# Mutating a nanobody against an ACT domain-containing protein

The starting design is a 114-residue nanobody that sits against the strands and adjoining loops of an ACT domain-containing protein from a Deltaproteobacteria bacterium. All structures and binding outcomes here are computational estimates, and none has been measured.

Target sequence: METLKQLAVFVANRPGTLAQVCQRLAENGVNILGLSVADAVDHAVLRFVVDKPAVALHVLGDAGLLVVDSDIIALQLPNRPGQLSELGRIFAEAGINIEYAYGGMGAPDRIGTLFVKVADIEKAREAVAKSGLETPGK

Starting design: QVQLVETGGGLVQPGGSLRLSCTASGFTVYSNDMTWYRQAPGKQRELVAVILAREDKSNYTDSVRGRFTISRDNTKNMVYLQMNSLKPEDTAVYYCNVFGSGSWGQGTQVTVSS

Residues are numbered sequentially along each chain, not by an antibody scheme. Binder D33, V50, L52 and F99 gather around target F10, while binder L47, V50 and N59 rest on target L66. Salt bridges join binder D33 to target R47 and binder E55 to target K117. Each design is made from the best one so far, the incumbent, and compared with it.

## R54K/N59V

The R54K/N59V variant has weaker predicted binding than the starting design. In the starting CDR2, R54 lies against target E99 and N59 hydrogen-bonds to the backbone of target V67. The variant cannot be placed reliably on the target, so its contacts offer no explanation. Neither mutation is kept.

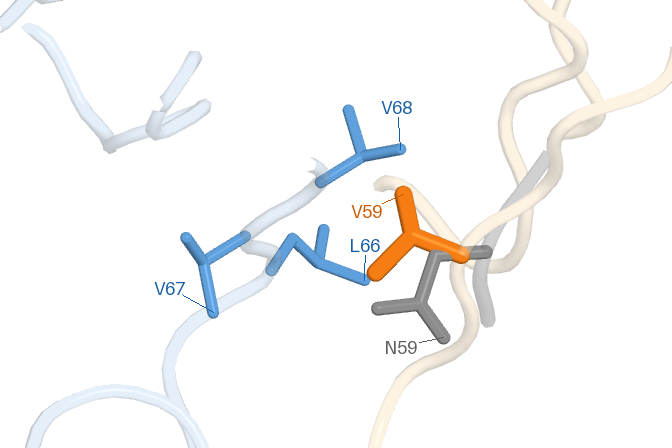
Binder N59V beside target L66, V67 and V68, with the old side chain gray, the new one orange and target residues blue. Throughout, dashed lines are the polar contacts of just the one model drawn; some don't hold up in repeat predictions, and the text doesn't count them.

## F99V

The binder with F99V is predicted to outbind the incumbent, and replaces it. In CDR3, valine keeps phenylalanine's contacts with target F10, H43 and V45, giving up only A44. Hydrogen bonds appear from binder N97 to target H43 and from binder W104 to target D42, suggesting that a smaller nonpolar side chain lets its neighbors settle closer.

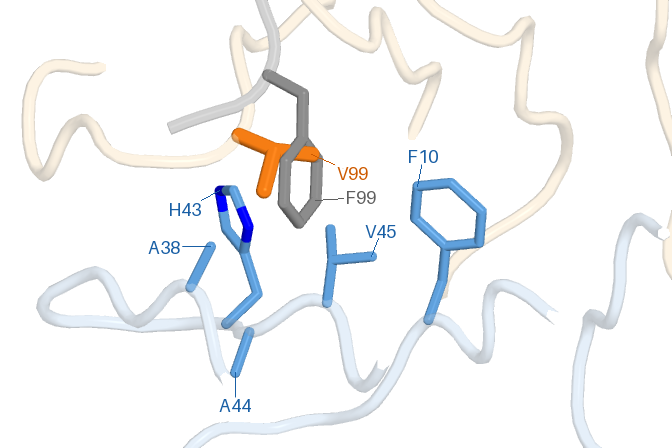
Binder F99V with target F10, A38, H43, A44 and V45.

## R54Y

Calculations indicate that R54Y strongly favors complex formation, and it joins F99V in the incumbent. Arginine lies against target E99 alone, whereas tyrosine also reaches target Y100. Its flat ring plausibly offers a broader, more rigid packing surface. Elsewhere, binder E55 gains a hydrogen bond to target S70, and binder N97 loses its bond to target H43.

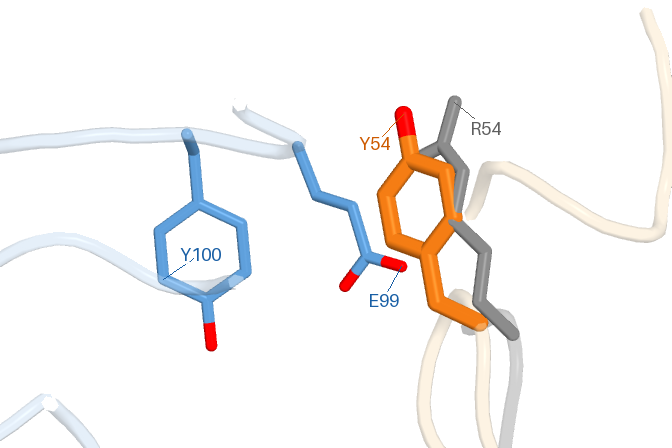
Binder R54Y with target E99 and Y100.

## L52T

Should L52T be adopted, the target is expected to be held more weakly, so leucine stays. This CDR2 residue spans target F10 and V68, but the shorter, more polar threonine reaches only V68. Binder Y54 also loses contact with target Y100, so the cost may extend along the loop.

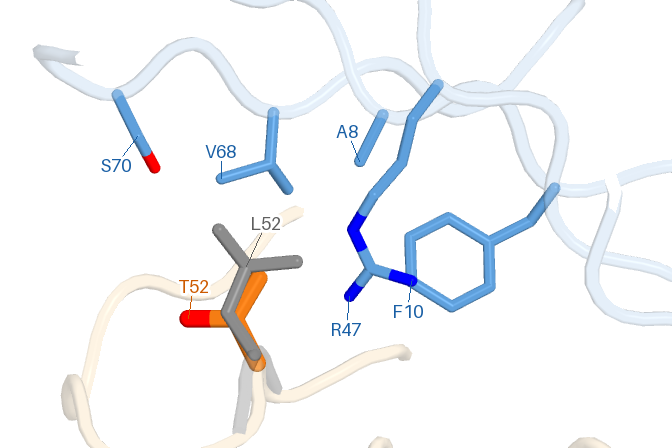
Binder L52T with target A8, F10, R47, V68 and S70.

## G102M

The binder bearing G102M is modelled to engage the target less tightly than the incumbent does, and is set aside. At this CDR3 position, glycine and methionine both merely graze target V41. Binder V99 trades target F10 for A38 and D39, and binder N97 meets target H43, but these shifts do not clearly explain the loss.

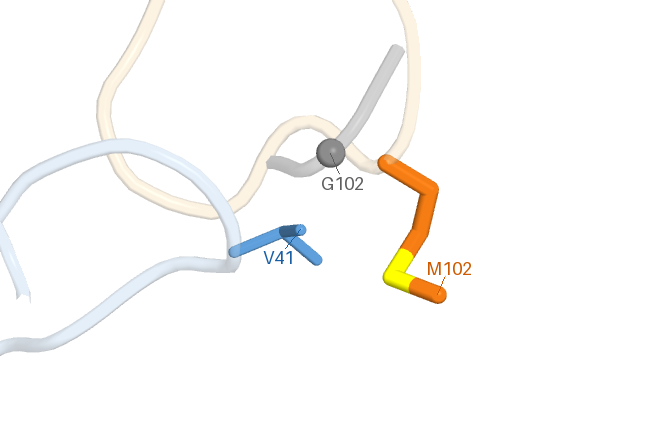
Binder G102M with target V41.

## Y54G

Against the incumbent, Y54G loses heavily on predicted binding, and tyrosine is retained. Without the ring, packing against target E99 and Y100 dwindles to a faint contact with E99. Glycine may also make CDR2 more flexible and thus costlier to fix in place.

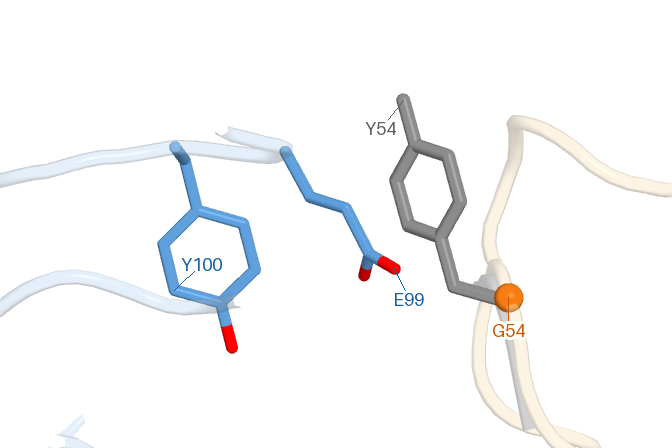
Binder Y54G with target E99 and Y100.

## S101F

For the S101F variant, computed binding is about on par with that of the incumbent, which stays. Serine in CDR3 skims target A40 and H43, and phenylalanine skims only A40. Although binder W104 gains packing against target D42, the added ring apparently finds little surface to cover.

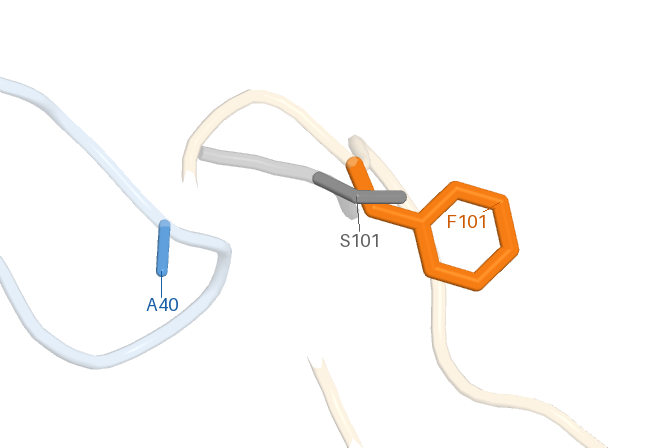
Binder S101F with target A40.

## V99N

The binder with V99N is predicted to underperform the incumbent, so valine remains. Valine sits against target F10, H43 and V45, whereas asparagine only brushes target A38, D39, H43 and V45. A polar amide seems poorly suited to this largely nonpolar patch, and a new hydrogen bond from binder Y54 to the backbone of target E99 does not make up the difference.

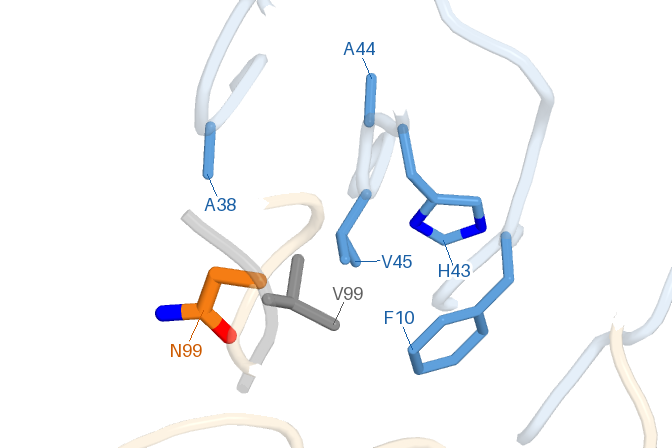
Binder V99N with target F10, A38, H43, A44 and V45.

## L52I/G100R

By calculation, L52I/G100R favors complex formation, and both mutations enter the incumbent. Isoleucine preserves leucine's nonpolar contacts with target F10 and V68. Binder G100 lightly touches target D39, A40 and H43, while its arginine replacement finds no consistent partner.

Binder V99 moves from target F10 to A38, D39 and A40. A similar shift accompanies the unfavorable G102M, so it is not a sufficient explanation, and neither mutation can be credited alone.

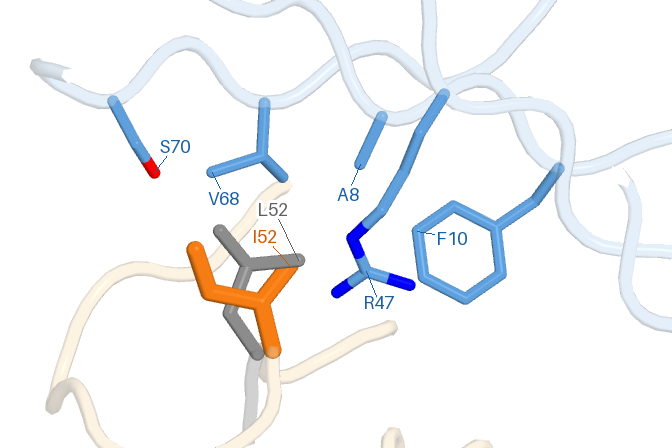
Binder L52I with target A8, F10, R47, V68 and S70.

## I52L/Y54R

With I52L/Y54R, the target is expected to be held far more weakly, and the pair is rejected. Leucine still covers target F10 and V68. Arginine forms a salt bridge with target E99, but gives up the incumbent tyrosine's packing against target Y100 and its hydrogen bond to the E99 backbone. Binder E55 also loses its bond to target S70. The earlier R54Y result points to position 54 as the likely main cost, even with the charges paired.

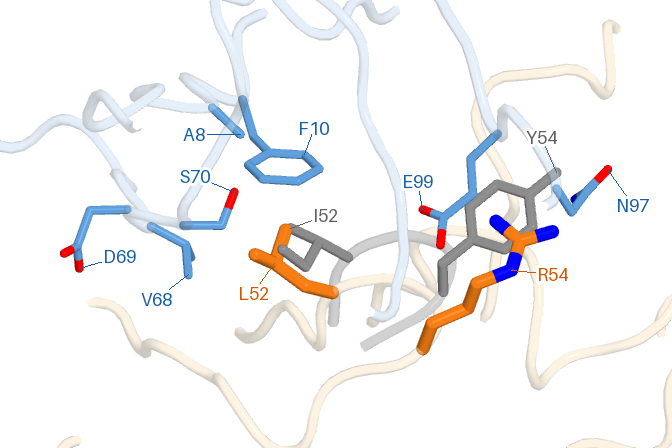
Binder I52L/Y54R with target residues including F10, V68, S70 and E99.

## N59D

The binder bearing N59D is modelled to engage the target about as tightly as the incumbent does, and is not carried forward. Aspartate resembles asparagine in size, keeps the hydrogen bond to the backbone of target V67 and adds packing against target L66 and V67. Preserving that bond may be why the exchange is tolerated.

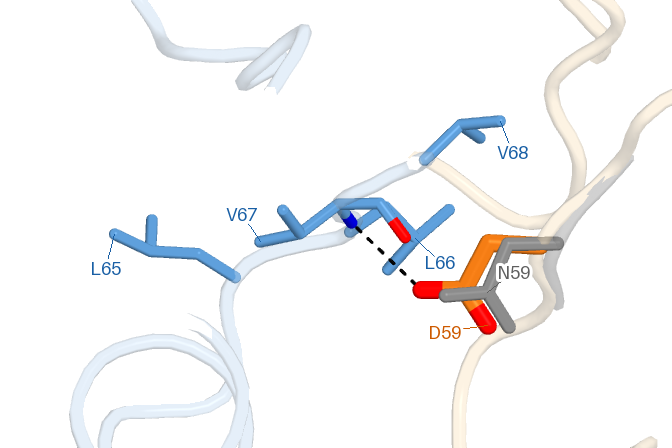
Binder N59D with target L65, L66, V67 and V68.

## Y54G/E55D

Compared with the incumbent, Y54G/E55D is predicted to lose on binding by a wide margin, and is discarded. Glycine forfeits tyrosine's packing and backbone hydrogen bond. At position 55, the shorter aspartate keeps the salt bridge with target K117 but not the bond to target S70. New contacts from binder Y30 and S31 to target E99, and from binder A53 to target Y100, do not compensate. Since Y54G alone is very costly, the share of E55D is unknown.

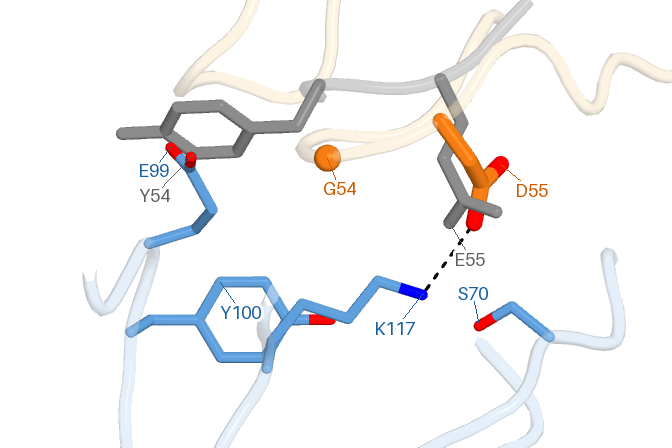
Binder Y54G/E55D with target S70, E99, Y100 and K117.

## N59V

Assessed alone, N59V gives weaker computed binding than the incumbent, so asparagine stays. Valine rests against target L66 and V68, but its side chain cannot hydrogen-bond to the backbone of target V67. Binder D33, T35 and V50 also lose packing against target V45, F10 and L66, respectively. The polar link to this strand appears to be worth more than the nonpolar contact that replaces it.

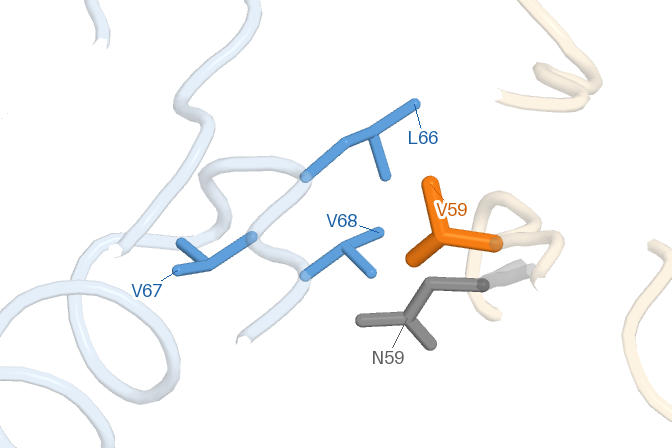
Binder N59V with target L66, V67 and V68.

## Y30R

Calculations indicate that Y30R is roughly neutral toward complex formation, leaving the incumbent unchanged. In CDR1, both side chains make only glancing contact with target E99. Placing a positive charge near that glutamate seems to add little at the rim of the interface.

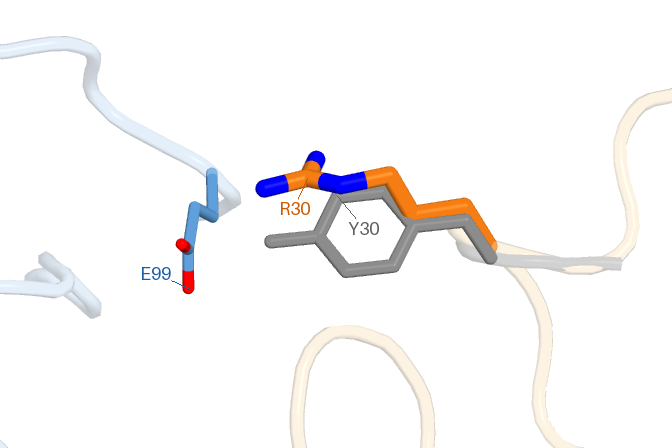
Binder Y30R with target E99.

## Y54L/E55Y

If Y54L/E55Y is adopted, the predicted hold on the target is far weaker, so neither mutation is kept. Leucine contacts target E99, K117, V118 and A119, but lacks tyrosine's backbone hydrogen bond and its contact with target Y100. Binder Y55 leans on target S70, losing glutamate's hydrogen bond there and its salt bridge with target K117. A new salt bridge from binder K57 to target D69 does not offset these losses, whose separate costs cannot be resolved.

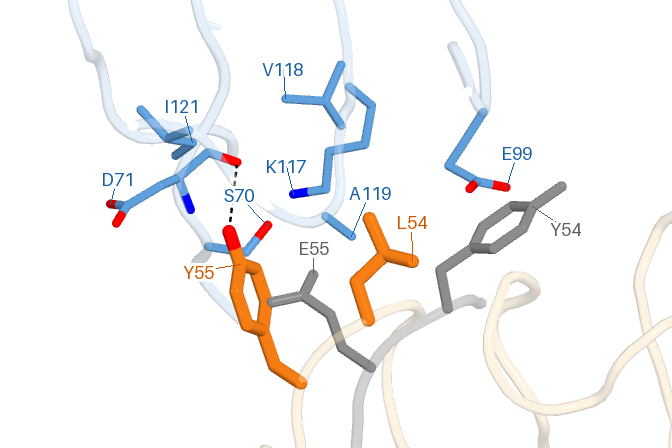
Binder Y54L/E55Y with target residues including S70, E99, K117, V118 and A119.

## L52I/R54Y/F99V/G100R

The best design overall carries L52I/R54Y/F99V/G100R. Its predicted binding is far better than that of the starting design, and its interface is modelled with confidence.

Final design: QVQLVETGGGLVQPGGSLRLSCTASGFTVYSNDMTWYRQAPGKQRELVAVIIAYEDKSNYTDSVRGRFTISRDNTKNMVYLQMNSLKPEDTAVYYCNVVRSGSWGQGTQVTVSS

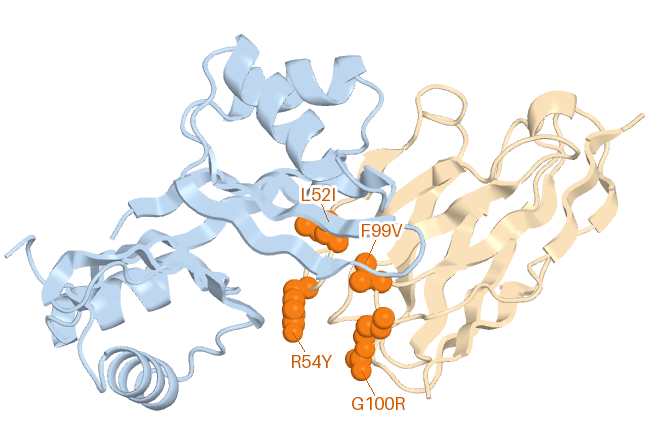
The whole final complex, with the target pale blue, the binder pale orange and the side chains of L52I/R54Y/F99V/G100R as orange spheres.

The predictions most clearly favor tyrosine at binder position 54, where it lies against target E99 and Y100 and hydrogen-bonds to the backbone. They also favor compact, nonpolar valine at binder position 99, a hydrophobic residue at 52 that spans target F10 and V68, and asparagine or aspartate at 59 to bond with the backbone of target V67. I52 and R100 are supported as improvements only together. The best design also retains the salt bridges of binder D33 and E55 and the packing of binder L47 and V50 against target L66, although none of these is tested in isolation.

The predictions disfavor glycine or arginine at binder position 54, threonine at 52, asparagine or the bulkier phenylalanine at 99, and valine at 59. At the rim, Y30R and S101F bring no computed benefit, and G102M is best avoided.